# Side-chain replacements in a minibinder against a thioredoxin domain-containing protein

The target was a thioredoxin domain-containing protein.

Target sequence: MTQTRRQFLKTTALATAAFCLAGSSLALAQTVDQDELVKPGPLGDKILGDENAPVTIVEYASMTCGHCANFHKRTYPELKADYIDTGKVRFIFREFPLDPVAAGAFMLARCAPADKYFEIVDIMFEQQRTWAFTDNPYQSMLDFSKQIGFTKESFEECLGNQGLLDAIDAVKNRGASEFGVNSTPTFFINGEKHSGALSIEEMGKLIDANL

Starting binder sequence: MKEKIIARIEEIEELFEEIEELLEELRELVEEGSEESIKEAKKVIRKIALRAFAIDMLLLQIKKKIKQMEKEAKQ

Predicted starting complex, target first:
Amino acid sequence: MTQTRRQFLKTTALATAAFCLAGSSLALAQTVDQDELVKPGPLGDKILGDENAPVTIVEYASMTCGHCANFHKRTYPELKADYIDTGKVRFIFREFPLDPVAAGAFMLARCAPADKYFEIVDIMFEQQRTWAFTDNPYQSMLDFSKQIGFTKESFEECLGNQGLLDAIDAVKNRGASEFGVNSTPTFFINGEKHSGALSIEEMGKLIDANL
Amino acid sequence: MKEKIIARIEEIEELFEEIEELLEELRELVEEGSEESIKEAKKVIRKIALRAFAIDMLLLQIKKKIKQMEKEAKQ
Repeated sequence: MTQTRRQFLKTTALATAAFCLAGSSLALAQTVDQDELVKPGPLGDKILGDENAPVTIVEYASMTCGHCANFHKRTYPELKADYIDTGKVRFIFREFPLDPVAAGAFMLARCAPADKYFEIVDIMFEQQRTWAFTDNPYQSMLDFSKQIGFTKESFEECLGNQGLLDAIDAVKNRGASEFGVNSTPTFFINGEKHSGALSIEEMGKLIDANL
Repeated sequence: MKEKIIARIEEIEELFEEIEELLEELRELVEEGSEESIKEAKKVIRKIALRAFAIDMLLLQIKKKIKQMEKEAKQ
């Protein structure tokens, strides 16, 4: 009765390993349709920077991905200061939850006031270890959520919103099926795909080539 | 309304089946007791915790729908 699920889980793990080996050689050449890429999903996009910036960067990330947290600690502050805030880059952040805890975290960020989304994402990545990988993720996420303005009641109302969860899953599924996203973080820089946590030097080079 | 609640119950039942399999795997790893099997046991515990989180969210969804049914029954 349960053998099919065991086979599915084992197959999923093997596919992930095979992808890591194959993805290194293929990711460097891929470009997607920029006009399709920038079309928003059902929740609308979370965007920073000038809408008319010459370079658009789309990031697909998971809130429980350690490499995503490292990018947001090490590279994102300079990307924001030197490229986004100066009008060179329009930055679009898209949800790609790798597990249910990441999906819950994205739901909380979307339930908060819209103008707090990026501030909350920054705090979630900064404090990732306190809520993402604990022995009881539900309780630790509840406790963490109080620091970002939730009560137990608003937390439960948010995480019980099936429509919101479905919409976040739709953002992920579109990234996977239409744009080939299969790891996080994945960046599209004017439609050119780059997998992995880019350094500011790598990202700056790619941005400058498109200015 | 009822069909959506039953669907969520079925998802929870599937997650319990997955947790039962993971618990059997955990038992085998603990009984083996090597350094390698203990490292793997920690990964299995994480897989269980993730499924428990999903069950918690499904229960919140069911609770919300039950409250809706209660309001409609009083009308």

All structures and binding outcomes described here were computed, and none was measured.

## Step 1: glutamate 21 to histidine, arginine 46 to valine, phenylalanine 53 to proline

Applied to the starting binder, these replacements were predicted to be highly detrimental to binding and were dropped. No reliable complex emerged. On the binder's second helix, Phe53 had nestled among target Pro100, Val101, Gly104, Pro137, Tyr138 and Met141, while Arg46 had hydrogen-bonded to the target's Ala132 backbone and rested against its Phe133. Proline removes the aromatic ring and can kink a helix, making it a plausible cause. Position 21, on the first helix, had made no lasting contact.

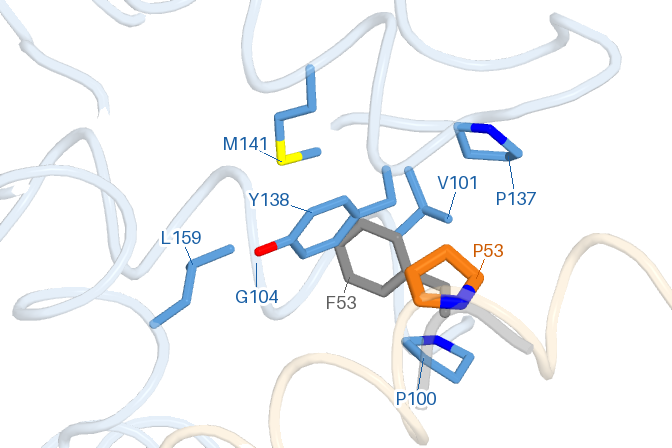
Phenylalanine 53 to proline, overlaid on the earlier pose near target Pro100, Val101 and Tyr138, with the old side chain gray, the new one orange and target residues blue. These views use one predicted model apiece and draw its polar contacts as dashes; some don't hold up in repeat predictions, and the text doesn't count them.

## Step 2: glutamate 14 to arginine, methionine 57 to tyrosine, leucine 60 to arginine

With these replacements, the complex was expected to be far less stable, and the starting design stayed. The variant had no dependable placement. Binder Met57 had lain against target Pro100, and Leu60 against target Glu156 and Leu159, so a bulky ring and a charge may have fitted poorly there. Position 14 had been outside the interface.

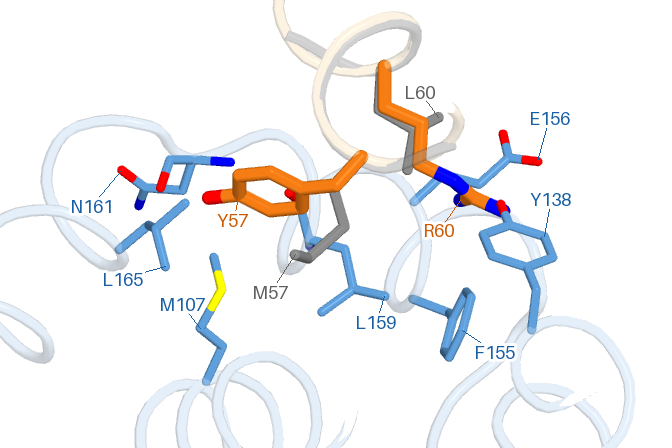
Methionine 57 to tyrosine and leucine 60 to arginine, overlaid on the earlier pose near target Met107, Glu156 and Leu159.

## Step 3: glutamate 14 to aspartate, phenylalanine 53 to tyrosine, aspartate 56 to glycine

This combination hurt predicted binding badly and was discarded. Again, the model could not place the binder with confidence. Tyrosine brought a hydroxyl to a largely nonpolar site, while glycine removed the side chain that had touched target Tyr138 and may have loosened the helix.

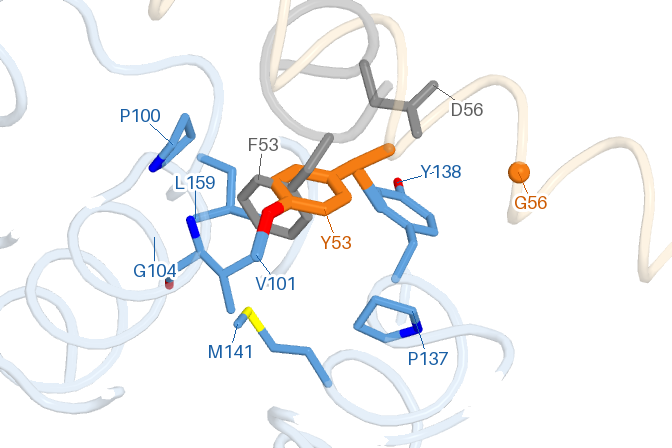
Phenylalanine 53 to tyrosine and aspartate 56 to glycine, with target Pro100, Tyr138 and Met141.

## Step 4: aspartate 56 to glutamate, lysine 64 to glutamine, alanine 73 to leucine

These replacements were predicted to benefit binding, and all were carried forward. Binder Lys64 had formed a salt bridge with target Glu157. Gln64 instead hydrogen-bonded to the target backbone at Glu157 and Gly160 and lay against that glycine. An amide suits exposed backbone, which may explain some of the gain. Glu56 kept the contact with target Tyr138, Leu73 made none, and binder Arg8 gained a hydrogen bond to target Gln162.

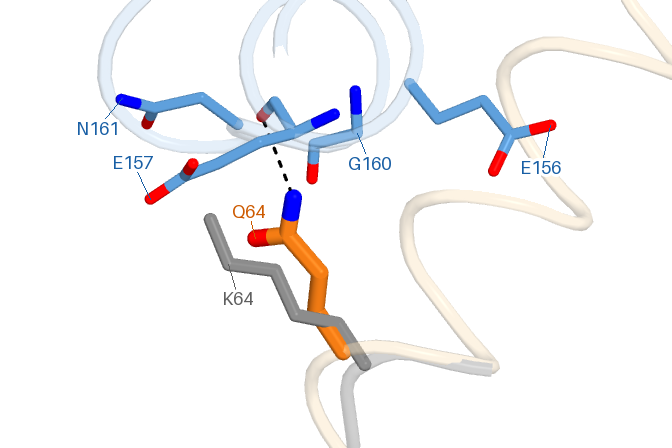
Lysine 64 to glutamine, beside target Glu157 and Gly160.

## Step 5: leucine 23 to lysine, isoleucine 45 to lysine, glutamine 61 to isoleucine

Once the binder acquired these replacements, the modelled complex was more stable, and the variant became the best design so far. Position 45, previously unengaged, now formed a salt bridge with target Asp135. Ile61 covered target Gly160 and Gln162 as glutamine had, but with a nonpolar surface. Binder Met57 shifted from target Pro100 to Met107 and Leu165, and Arg8 stopped packing against target Gln162. Lys23 stayed clear of the target. The new charge pair and the rearranged packing could both have contributed.

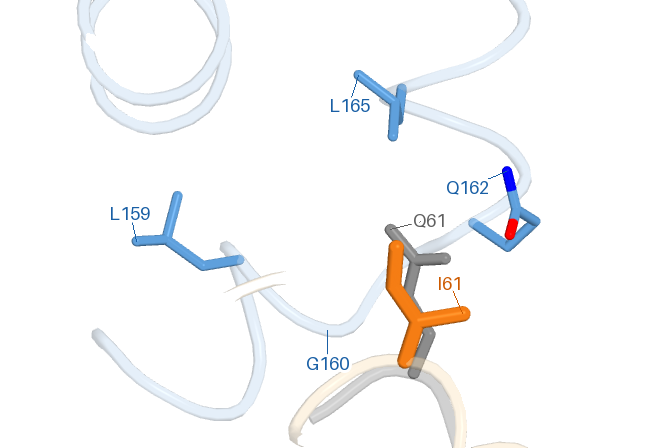
Glutamine 61 to isoleucine, beside target Gly160, Gln162 and Leu165.

## Step 6: phenylalanine 53 to tyrosine, lysine 63 to glycine, glutamine 64 to tyrosine

Predicted binding suffered greatly with this set, which was rejected. No trustworthy pose was found. Besides the hydroxyl at position 53, the binder had a large ring where Gln64 had fitted against target Gly160, and a helix-weakening glycine where Lys63 had grazed target Glu156. Any of these could have mattered.

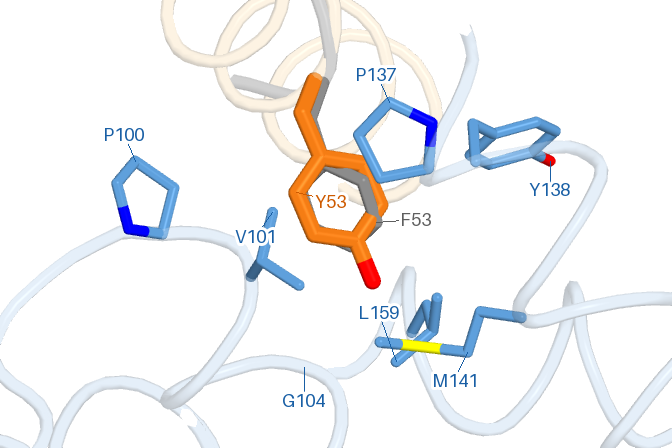
Phenylalanine 53 to tyrosine, overlaid on the earlier pose among target Pro100, Val101, Tyr138 and Met141.

## Step 7: leucine 50 to asparagine, isoleucine 61 to leucine, glutamine 64 to valine

These replacements were predicted to be roughly neutral for binding and were not adopted. Binder Asn50 kept leucine's contact with target Asp99 but lost Val101. Leu61 added target Leu165 to its existing partners, and Val64 still lay against target Gly160. Small gains and losses may have cancelled.

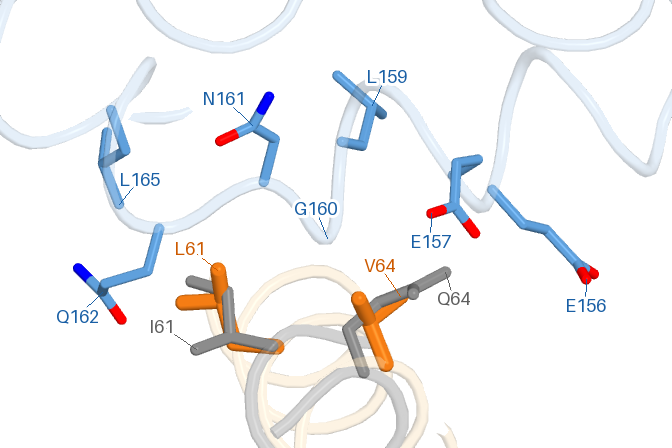
Isoleucine 61 to leucine and glutamine 64 to valine, near target Gly160, Gln162 and Leu165.

## Step 8: arginine 8 to tyrosine, leucine 50 to phenylalanine, lysine 63 to glutamate

The complex was expected to be much less stable with these replacements, so they were set aside. Binder Tyr8 preserved the hydrogen bond to target Gln162. Phe50 reached target Phe133 as well as Asp99 and Val101, but Arg46 lost its bond to the target backbone and Met57 left target Met107. The larger ring may have displaced its neighbors. Glu63 lost touch with target Glu156, possibly through charge repulsion.

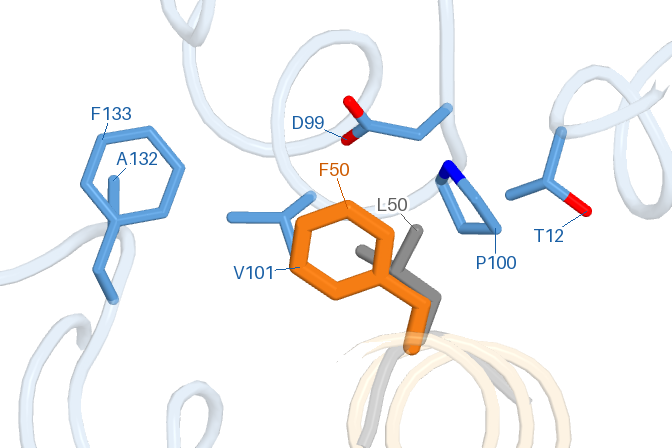
Leucine 50 to phenylalanine, with the old binder overlaid on the new pose near target Asp99, Val101 and Phe133.

## Step 9: lysine 47 to glutamate, leucine 59 to lysine, lysine 74 to alanine

This set helped predicted binding and gave the new best design so far. None of these second-helix positions made steady contact with the target before or after, so direct contacts did not explain the gain. An effect on helix stability or charge distribution was possible.

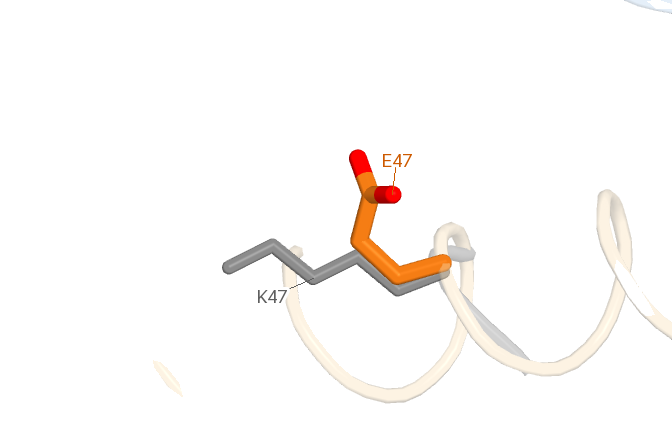
Lysine 47 to glutamate, with no target residue near enough to be drawn.

## Step 10: phenylalanine 53 to tyrosine, glutamate 56 to aspartate, glutamine 64 to asparagine

Applied to the best design so far, these replacements were predicted to be strongly detrimental and were not kept. Binder Tyr53 occupied the phenylalanine's site but lost target Gly104. Asp56 still touched target Tyr138, and Asn64 bonded to the target backbone at Gly160 instead of Glu157. These modest shifts did not fully explain the loss, although every variant with Tyr53 had fared badly, suggesting that its hydroxyl was poorly accommodated.

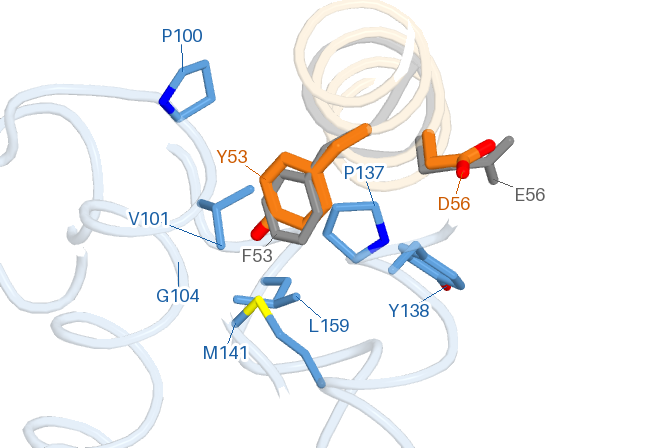
Phenylalanine 53 to tyrosine and glutamate 56 to aspartate, near target Gly104, Tyr138 and Met141.

## Step 11: arginine 46 to isoleucine, glutamate 56 to alanine, leucine 60 to serine

With these replacements, the modelled complex was far less stable, and the variant was dropped. The binder adopted a different pose. Position 46 left target Ala132 and Phe133 and only brushed Glu156 and Gly160. Ala56 and Ser60 both met target Pro100, giving up Tyr138 and, for position 60, Glu156 and Leu159. Shrinking three interface side chains probably removed too much of what had oriented the helix.

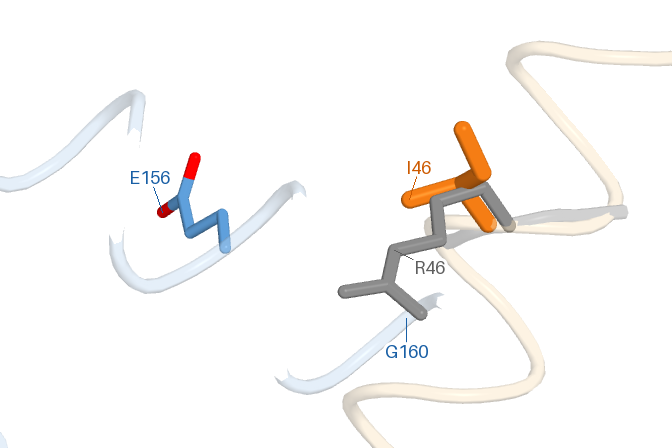
Arginine 46 to isoleucine, with the old binder overlaid on the new pose near target Glu156 and Gly160.

## Step 12: isoleucine 38 to leucine, isoleucine 66 to threonine, methionine 69 to tyrosine

This combination neither helped nor hurt predicted binding appreciably and was not retained. All three binder positions lacked steady target contacts with either side chain, consistent with the similar result.

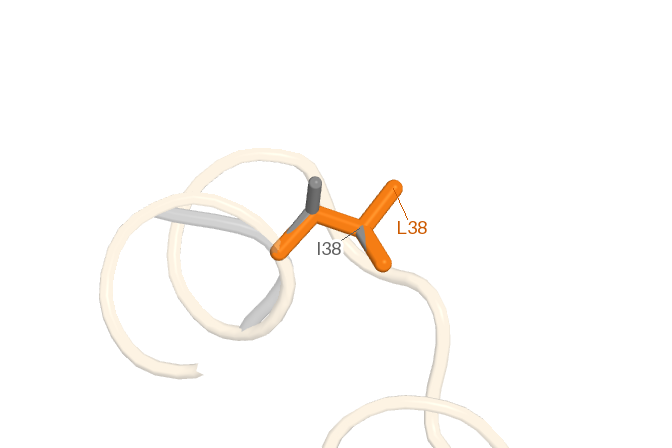
Isoleucine 38 to leucine, with the old binder overlaid on the new pose and no target residue within drawing range.

## Step 13: arginine 46 to asparagine, methionine 57 to phenylalanine, lysine 63 to arginine

These replacements were predicted to be very detrimental to binding and were discarded. Binder Asn46 lost both of arginine's contacts, presumably for lack of reach. Phe57 added target Gly104 and Leu159 to Met107 and Leu165, but Phe53 lost Gly104, as though the rings competed for room. Gln64 also lost its backbone hydrogen bond. Arg63 preserved the salt bridge that Lys63 made with target Glu156 in the best design so far.

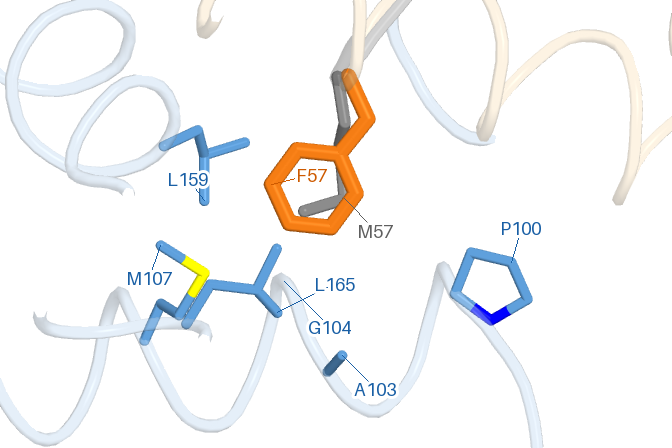
Methionine 57 to phenylalanine, with the old binder overlaid on the new pose near target Gly104, Met107, Leu159 and Leu165.

## Step 14: arginine 46 to tyrosine, glutamate 56 to valine, isoleucine 61 to threonine

The complex was expected to be less stable once the binder acquired this set, which was rejected. Each new side chain kept its predecessor's partners, including the bond from position 46 to the target's Ala132 backbone. Binder Leu60 lost target Tyr138, while Arg8 bonded to target Gln162 and Phe53 reached target Leu159. The contacts offered no clear explanation, though valine and threonine both favor helices less than the residues they replaced.

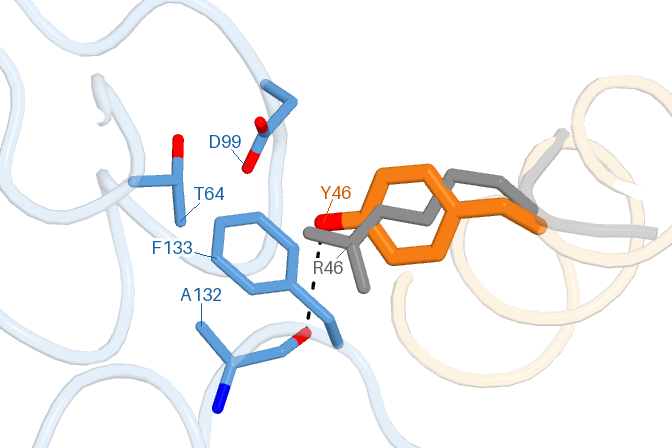
Arginine 46 to tyrosine, with the old binder overlaid on the new pose near target Ala132 and Phe133.

## Step 15: glutamate 56 to tryptophan, lysine 63 to histidine, glutamine 64 to valine

These replacements hurt predicted binding severely and were not carried forward. Binder Trp56 spread from target Tyr138 to Phe155 and Leu159, but Phe53 lost target Gly104, and Leu60 traded target Tyr138 for Gly160. His63 dropped the salt bridge and Val64 the backbone hydrogen bond. Since Val64 had been tolerated in step 7, crowding by tryptophan or loss of the charge pair seemed likelier causes.

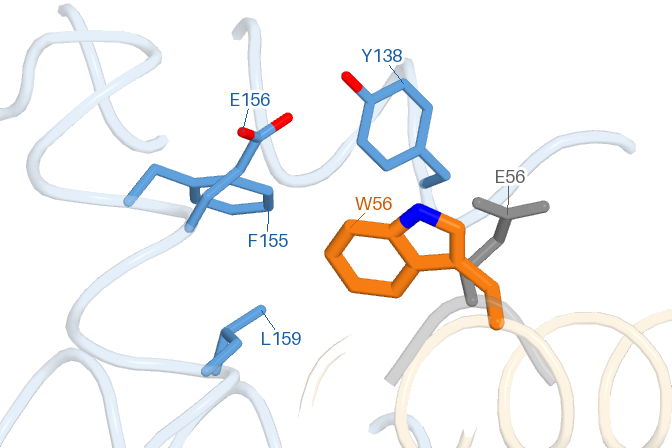
Glutamate 56 to tryptophan, against target Tyr138, Phe155 and Leu159.

## Step 16: lysine 45 to isoleucine, glutamine 64 to lysine, leucine 73 to glutamate

This set was predicted to be detrimental to binding and was dropped. Binder Ile45 gave up the salt bridge with target Asp135. Lys64 paired with target Glu157 again, but glutamine's backbone bond and contact with target Gly160 disappeared, as did the bridge from Lys63 to target Glu156. Glu73 made no contact. The result supported Lys45 and Gln64 together without separating their contributions.

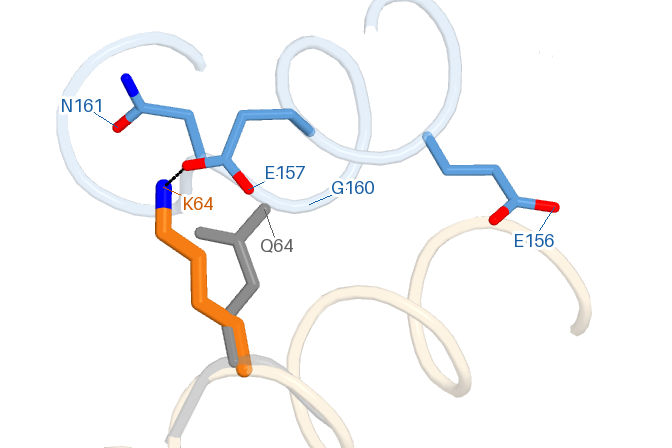
Glutamine 64 to lysine, near target Glu156, Glu157 and Gly160.

## Step 17: arginine 46 to tyrosine, alanine 49 to proline, phenylalanine 53 to leucine

With these replacements, the modelled complex was less stable, and the best design so far stood. Binder Leu53 retained target Val101, Pro137 and Tyr138 but missed Pro100, Gly104 and Met141, apparently underfilling the site. Tyr46 touched target Phe133 without the backbone bond. Pro49 met target Asp135 as well as Pro137 but may have strained the helix. Binder Leu60 also lost target Tyr138, and Lys63 lost its salt bridge.

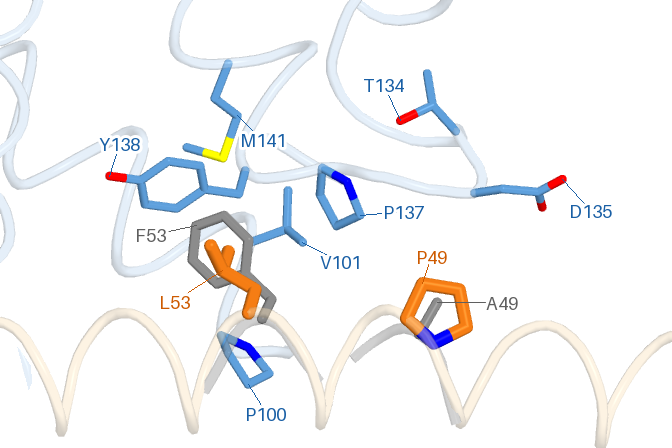
Phenylalanine 53 to leucine and alanine 49 to proline, with the old binder overlaid on the new pose near target Asp135, Pro137 and Tyr138.

## Step 18: phenylalanine 53 to arginine, methionine 57 to isoleucine, lysine 63 to serine

This combination greatly weakened predicted binding and was rejected. No convincing complex formed in the model. Arginine's charge was probably ill suited to the nonpolar site at position 53. The binder also exchanged the flexible methionine that had reached target Met107 and Leu165 for a branched side chain, and lost the lysine that had paired with target Glu156.

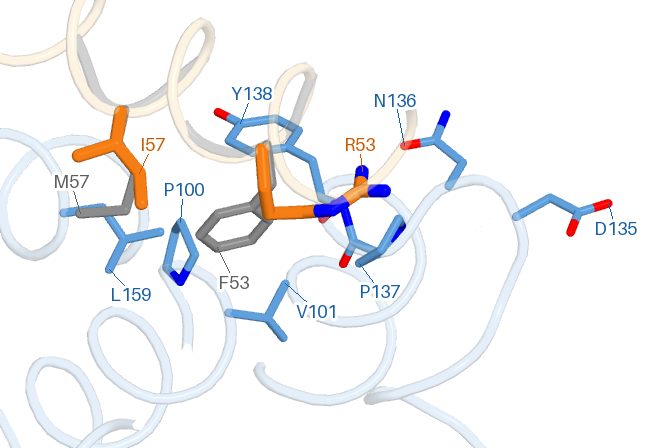
Phenylalanine 53 to arginine and methionine 57 to isoleucine, overlaid on the earlier pose near target Pro100, Val101 and Tyr138.

## The best design overall

The design from step 9, which also carried the replacements from steps 4 and 5, was the best. It was predicted to bind far better than the starting binder, through a confidently modelled interface on its second helix.

Final binder sequence: MKEKIIARIEEIEELFEEIEELKEELRELVEEGSEESIKEAKKVKREIALRAFAIEMLKLIIKQKIKQMEKELAQ

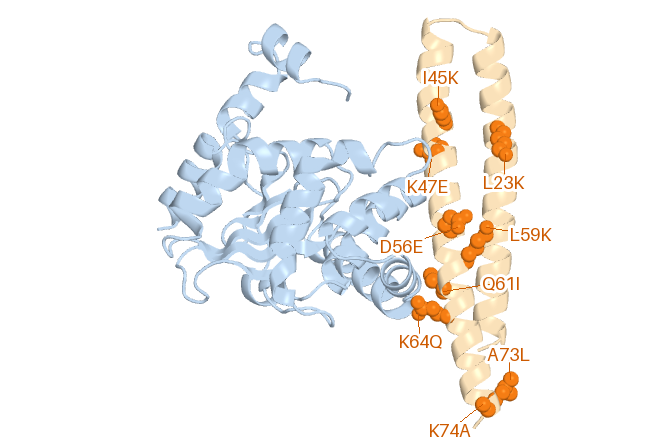
The whole final complex, with the target pale blue, the binder pale orange and side chains that differ from the start as orange spheres.

## What this target wants from a binder

The predictions favored a helix with a nonpolar center and polar contacts at either end. Binder Phe53 filled the site formed by target Pro100, Val101, Gly104, Pro137, Tyr138 and Met141. Around it, small Ala49 and Ala54 met the target's prolines, Leu50 covered target Asp99 and Val101, and flexible Met57 reached target Met107 and Leu165. Glu56 and Leu60 lay against target Tyr138, with Leu60 extending to Glu156 and Leu159. Position 61 suited isoleucine, and possibly leucine, over target Gly160 and Gln162.

At the ends, the models favored positive side chains at binder positions 45 and 63, opposite target Asp135 and Glu156. They also favored long Arg46 and the amide of Gln64 for hydrogen bonds to the target backbone at Ala132 and Glu157.

Replacements always came in groups, so individual preferences remained inferences. With that limit, the predictions argued against replacing Phe53, Arg46 or Leu60, removing the positive charge at 63, or putting proline or glycine in the binding helix. They also disfavored aromatic side chains at 50, 56 and 57, where added contacts came with losses nearby.